The binder covers a surface of a DUF5666 domain-containing protein from Bacteriovoracaceae that is built from strands and adjoining loops, where hydrophobic side chains lie among basic and small polar ones.

Target: MKLFLRLFFTFISLSFFHAYALESSNGFVVTAYDDRFRVVSPEKFRSPLEVIVENKTLVRLIGKVVVNNKTNIGFTSIESDKYQRIMVNLKKGDLLHFIPLSPSFQEVELIVGNKIYEIPPKK

Starting minibinder, 69 residues: GRKIRVEEVFGVRAIFEAYDPREGEYLVVARAASGAYYVYLMDEEGEADESQVNKITEADALRVIRDNQ

Structure prediction before any mutation:
Amino acid sequence: MKLFLRLFFTFISLSFFHAYALESSNGFVVTAYDDRFRVVSPEKFRSPLEVIVENKTLVRLIGKVVVNNKTNIGFTSIESDKYQRIMVNLKKGDLLHFIPLSPSFQEVELIVGNKIYEIPPKK
Amino acid sequence: GRKIRVEEVFGVRAIFEAYDPREGEYLVVARAASGAYYVYLMDEEGEADESQVNKITEADALRVIRDNQ
């Protein structure tokens, strides 16, 4: 009895963990951890393009989404364990970044078709 | 969103501004008489998007100031 209950709870816990992961079928998911960013990229270009920024750090994440190193598309201010969604109008070939403003993490290039990649938050 | 003058509309005073000349905007931390803190981006005309004015904690405000000196 007790062993089966432990296995059952483990199974349920794994299912809940998977069910709470943010996904976007045709957009970016940018997740900030204390030691890195994780980016899940869309397979193909689309416009408008969804950018989800998720904050898994212990502090508020403040940043902006920028096109071609000059056009600020959206400002983010995301509490710990929260996320924000930004819709971006893009042309094919546009350069897209998430630029952290606090904490002072390094900028994150958002690359369509680059599968899943990670970037350290500091140089 | 609607462009506003945050100090007037929210009844706050800026306590910190960090200018980005490349983009022509300010990162602003402001405080209300109530003790509440706010963070936003302001253009060179002194206006911000009302929907992007965010209430933050004192700890978050101090962190933004520290990180953008």

At the start, binder V39 and L41 rest against target F75, while binder D20, E23 and E25 form salt bridges with target K64. The binder's second helix reaches target V59, R60 and the stretch from L101 to S104. All structures and effects on binding are computed, not measured. Each variant changes the working design, the best binder so far.

## Variant 1

Problem: What follows from changing L to N at position 41, in strand 3?

Solution: The change is predicted to impair binding greatly. The leucine lies against target F75, and with asparagine no reliable complex emerges. A polar amide probably suits the aromatic ring poorly.

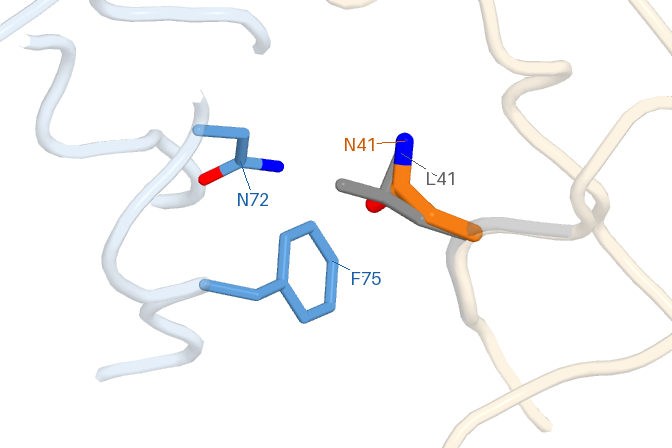
L to N at position 41, with the old side chain gray, the new one orange, and target N72 and F75 blue. Each close-up shows one of several predicted models, with close polar atoms joined by dashes; a bond that most other predictions lack is treated as absent in the text.

## Variant 2

Problem: How does E to P at position 23, in a loop, fare?

Solution: It is predicted to improve binding and joins the working design. A salt bridge to target K64 gives way to packing against target K70 and N72. Binder R22 also gains a backbone hydrogen bond to target K64, contact with I99 and a salt bridge to E107, so broader engagement of the loop may explain the benefit.

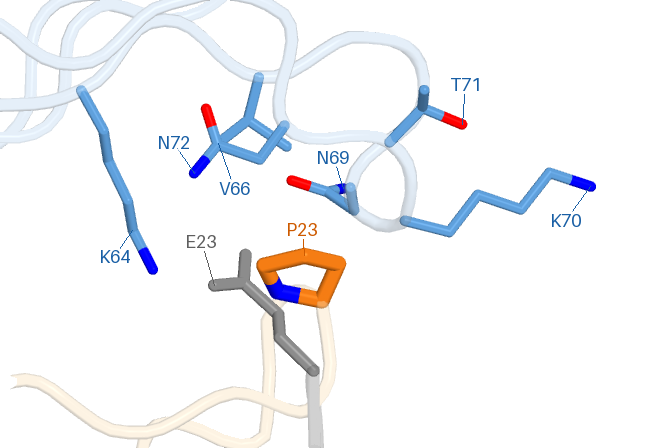
E to P at position 23, near target K64, K70 and N72.

## Variant 3

Problem: What if N to S at loop position 54 accompanies D to P at position 67, in helix 2?

Solution: The pair is computed to be strongly unfavorable. Binder N54 touches target S77 and binder D67 hydrogen-bonds to target S102, but the variant cannot be placed with confidence. Proline cannot make that side-chain bond and may distort the helix, though neither change is isolated.

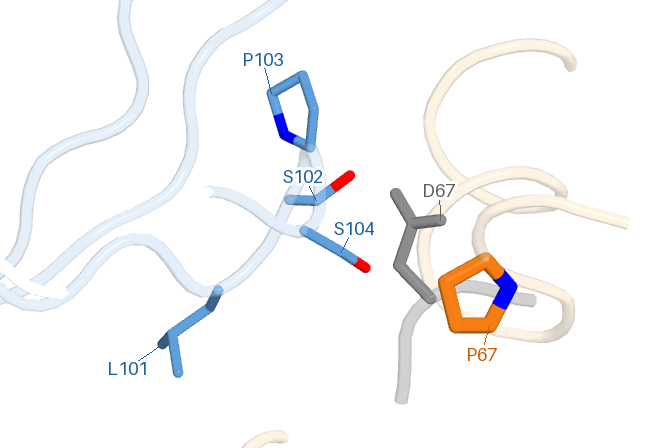
D to P at position 67, overlaid beside target L101 to S104.

## Variant 4

Problem: What comes of V to E at position 9, in helix 1, with P to T at position 23?

Solution: This variant is far inferior by the score. The binder shifts, its residue 23 leaves target K70 and N72, and its R22 loses target K64, N69 and I99. Position 9 has no stable contact either way, so any effect there is presumably indirect.

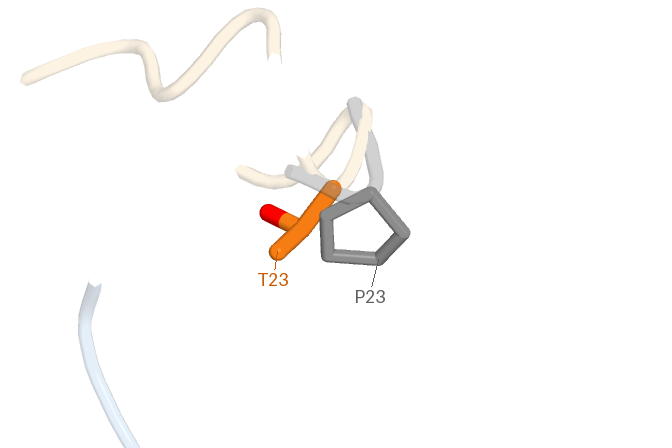
P to T at position 23, with no target residue near enough to show.

## Variant 5

Problem: Does Y to L at position 40, in strand 3, matter?

Solution: It is predicted to be highly deleterious. The tyrosine only grazes target F75, yet the variant's placement becomes uncertain. The contacts do not explain this; the ring may support the binder's own fold.

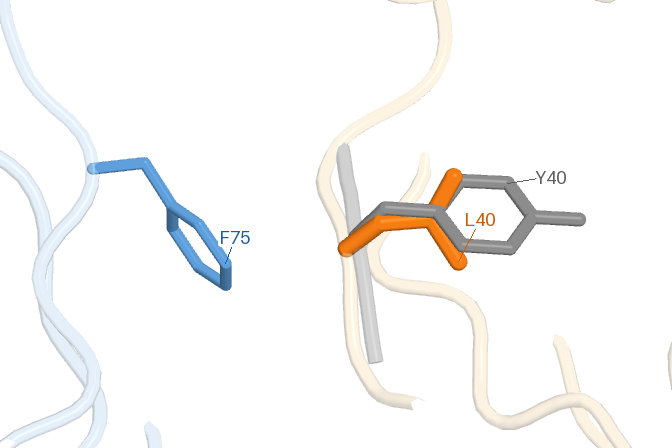
Y to L at position 40, overlaid near target F75.

## Variant 6

Problem: What does D to S at position 67 do alone?

Solution: It is predicted to impair binding severely. The aspartate hydrogen-bonds to target S102 and nestles against S102 and P103, whereas serine yields no dependable arrangement. A short, neutral hydroxyl apparently cannot replace the carboxylate.

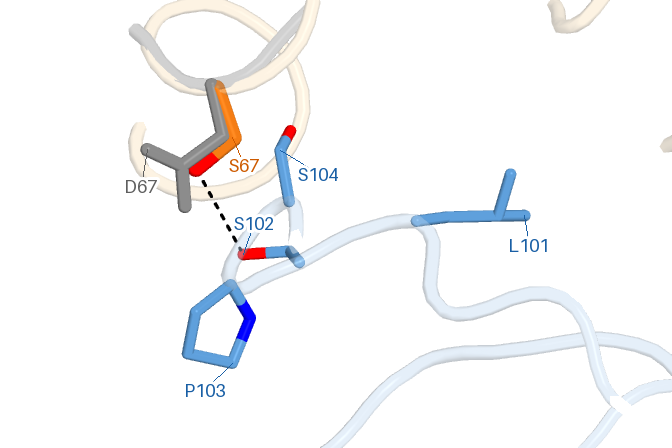
D to S at position 67, beside target L101 to S104.

## Variant 7

Problem: How do two loop changes, Q to N at position 52 and N to S at position 54, perform?

Solution: They are computed to be favorable, and both are carried forward. Binder residue 52 stays against target F75, although binder L27 loses that contact. Binder S54 turns simple contact with target S77 into a hydrogen bond, a plausible but unisolated source of the gain. Its acceptance here points to proline as the trouble in variant 3.

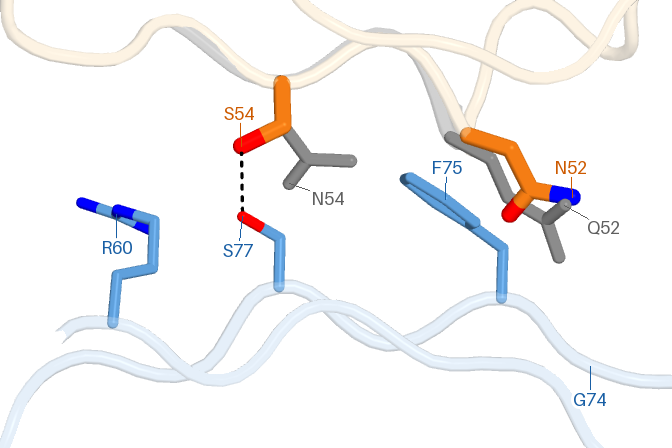
Q to N at position 52 and N to S at position 54, near target F75 and S77.

## Variant 8

Problem: What is the effect of L to D at position 41?

Solution: The variant is inferior by the score. Aspartate trades packing against target K64 and F75 for a salt bridge to K64 and a hydrogen bond to N72. Binder E25 loses its own bridge, and binder N52 moves from target F75 to N72. The new polar contacts seem not to repay these losses.

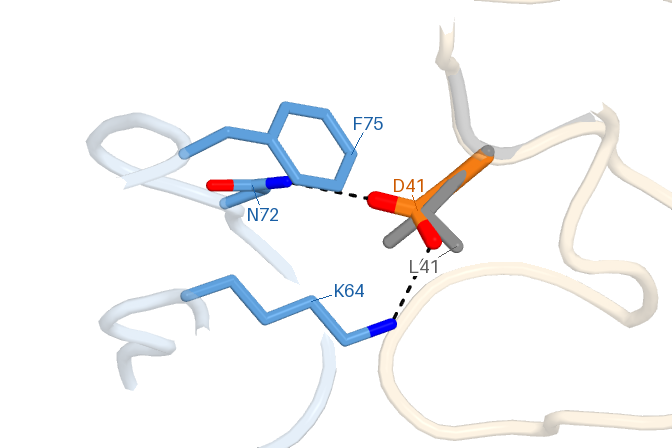
L to D at position 41, among target K64, N72 and F75.

## Variant 9

Problem: How does helix 2 respond to R to Y at position 63?

Solution: The change is computed to be very unfavorable. The arginine leans on target V59, and tyrosine leaves the binding mode unresolved. A rigid ring may fit poorly where a long, flexible, charged side chain sits.

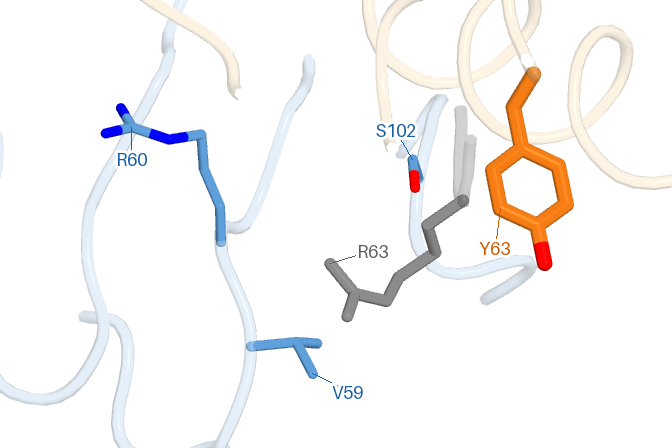
R to Y at position 63, overlaid near target V59, R60 and S102.

## Variant 10

Problem: What happens with P to F at position 23 and I to F at position 56, both in loops?

Solution: The pair is predicted to be neutral and is not kept. Binder F23 spreads across target K64, V66, N69, K70 and I99, while binder F56 reaches target I62 as well as R60. Contacts lost by binder R22 and L41 may offset these gains.

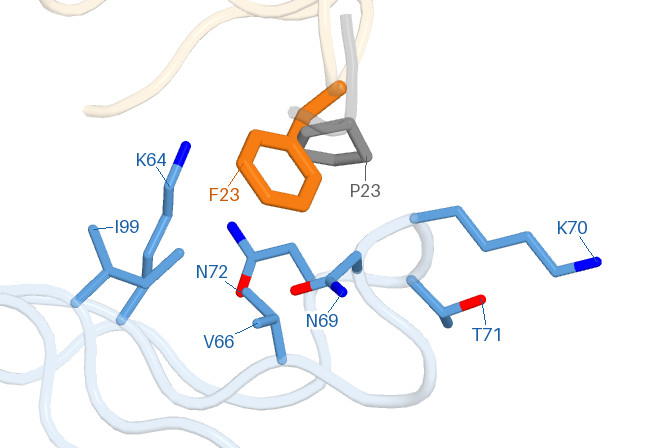
P to F at position 23, near target K64, V66, N69, K70 and I99.

## Variant 11

Problem: What about N to L at position 68, in helix 2?

Solution: It is predicted to be strongly deleterious. The asparagine hydrogen-bonds to the backbone of target L101. Leucine's side chain cannot, which may be why no convincing complex forms.

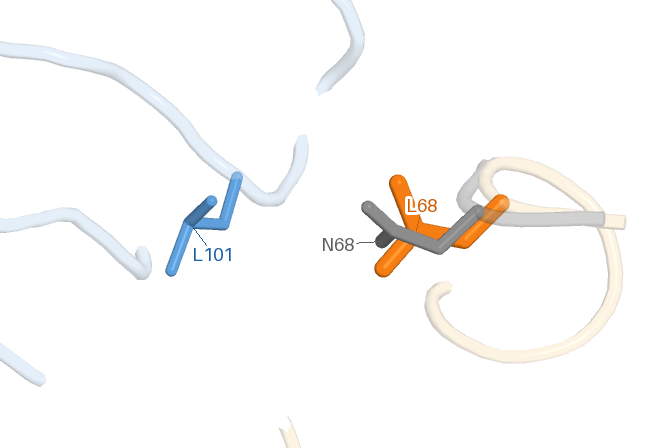
N to L at position 68, overlaid beside target L101.

## Variant 12

Problem: How does D to E at position 60 combine with D to L at position 67, both in helix 2?

Solution: The result is far inferior by the score. Binder E60 retains the salt bridge to target R60, but binder L67 only touches target P103, giving up hydrogen bonds to S102 and S104. The binder shifts, and its L27 and N68 lose target L101. Given variant 6, position 67 is the likelier cause.

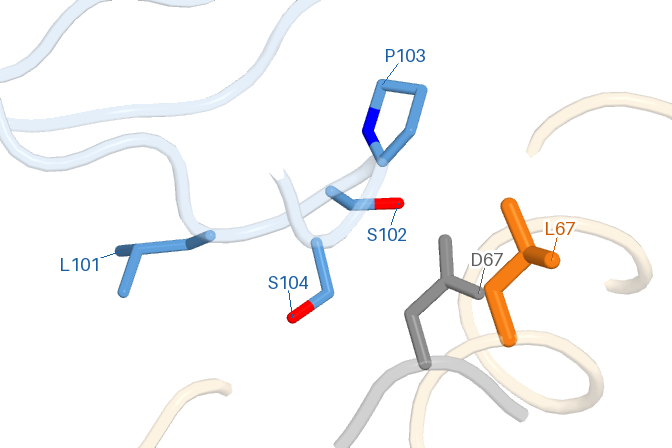
D to L at position 67, beside target L101 to S104.

## Variant 13

Problem: And if D to E at position 60 comes with E to R at position 58, in the same helix?

Solution: This is predicted to be neutral, so the working design stands. Binder residue 58 makes no lasting contact before or after, and binder E60 still pairs with target R60, though binder V64 loses target S102. Either acid appears workable at position 60.

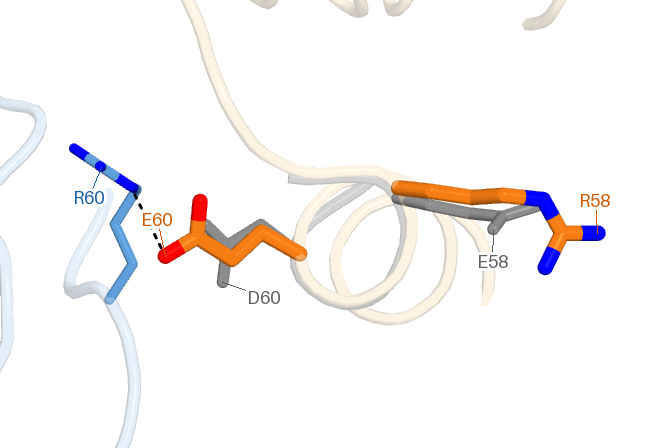
D to E at position 60 and E to R at position 58, with target R60.

## Variant 14

Problem: What results from E to Q at position 25, in strand 2, plus D to Y at position 60?

Solution: Together they are predicted to impair binding greatly. The original acids pair with target K64 and R60 respectively, and without them the binder has no well-defined placement. Lost charge pairing is a likely reason, but the two effects cannot be separated.

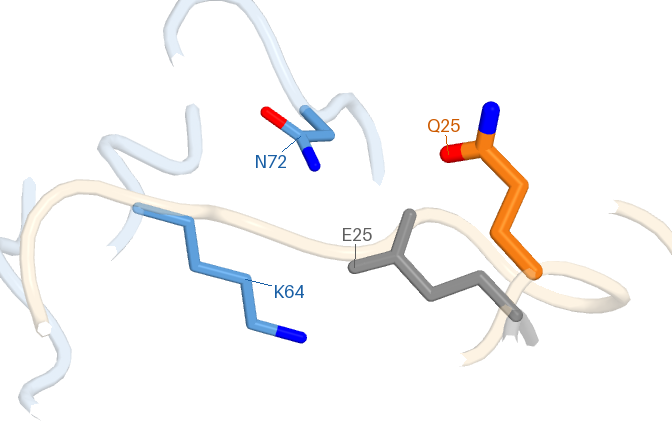
E to Q at position 25, overlaid near target K64 and N72.

## Variant 15

Problem: How do L to R at position 41 and R to M at position 63 fare?

Solution: They are computed to be highly unfavorable, with no trustworthy complex. Binder L41 contacts target K64 and F75, so arginine there may be repelled by the lysine. Replacing binder R63 beside target V59 could also contribute.

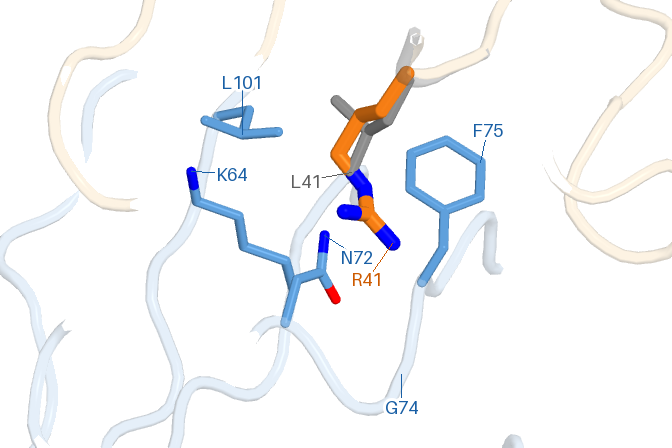
L to R at position 41, overlaid among target K64, N72, F75 and L101.

## Variant 16

Problem: What follows from L to T at position 41 with I to D at position 56?

Solution: The variant is far inferior by the score, and its position on the target is uncertain. The original side chains pack against target K64, F75 and R60. Smaller, more polar replacements probably cover them less well, even with an acid offered to target R60.

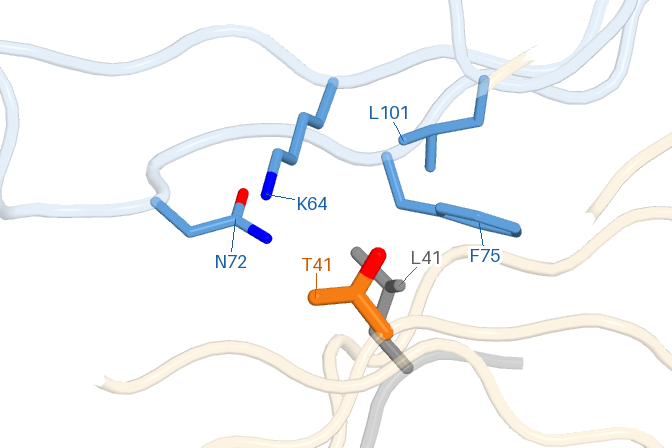
L to T at position 41, overlaid among target K64, N72, F75 and L101.

## Variant 17

Problem: What does P to T at position 23 do alongside K to P at loop position 55?

Solution: The pair is predicted to be beneficial and enters the working design. Binder T23 keeps contact with target K70, exchanges N72 for V66 and hydrogen-bonds to K64, while binder R22 loses its hydrogen bonds to target K64 and N69. Position 55 only brushes target R60 either way, though proline may stiffen its loop. Neither change is isolated, but the result suggests that variant 4 suffers from its change at position 9.

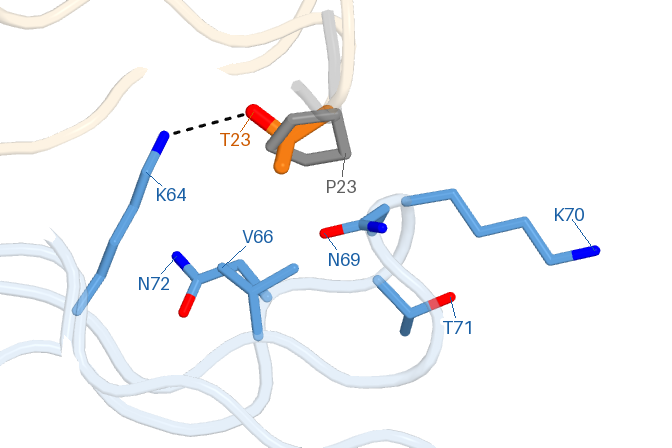
P to T at position 23, near target K64, V66 and K70.

## What the predictions favor

Variant 17 is the best design overall, far superior to the start by the score. It carries E to T at position 23, Q to N at position 52, N to S at position 54 and K to P at position 55.

Final sequence: GRKIRVEEVFGVRAIFEAYDPRTGEYLVVARAASGAYYVYLMDEEGEADESNVSPITEADALRVIRDNQ

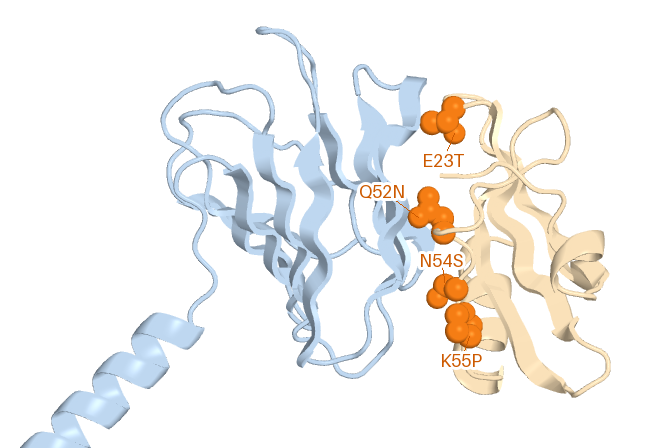
The final complex, with the target pale blue, the binder pale orange and side chains that differ from the start as orange spheres.

The predictions favor a hydrophobic center, with binder V39 and L41 over target F75, flanked by acids: binder D20 and E25 for target K64, and D or E at binder position 60 for target R60. In helix 2 they favor R63 against target V59, D67 bonded to target S102 and S104, and N68 bonded to the backbone of target L101. In the binder's loops, small hydroxyl side chains at positions 23 and 54 suit target K64 and S77, at least in the company of binder N52 and P55.

They disfavor polar or charged residues at binder position 41, replacement of D67, leucine at positions 40 or 68, and tyrosine at position 63. Added aromatic bulk at positions 23 and 56 together brings no predicted gain.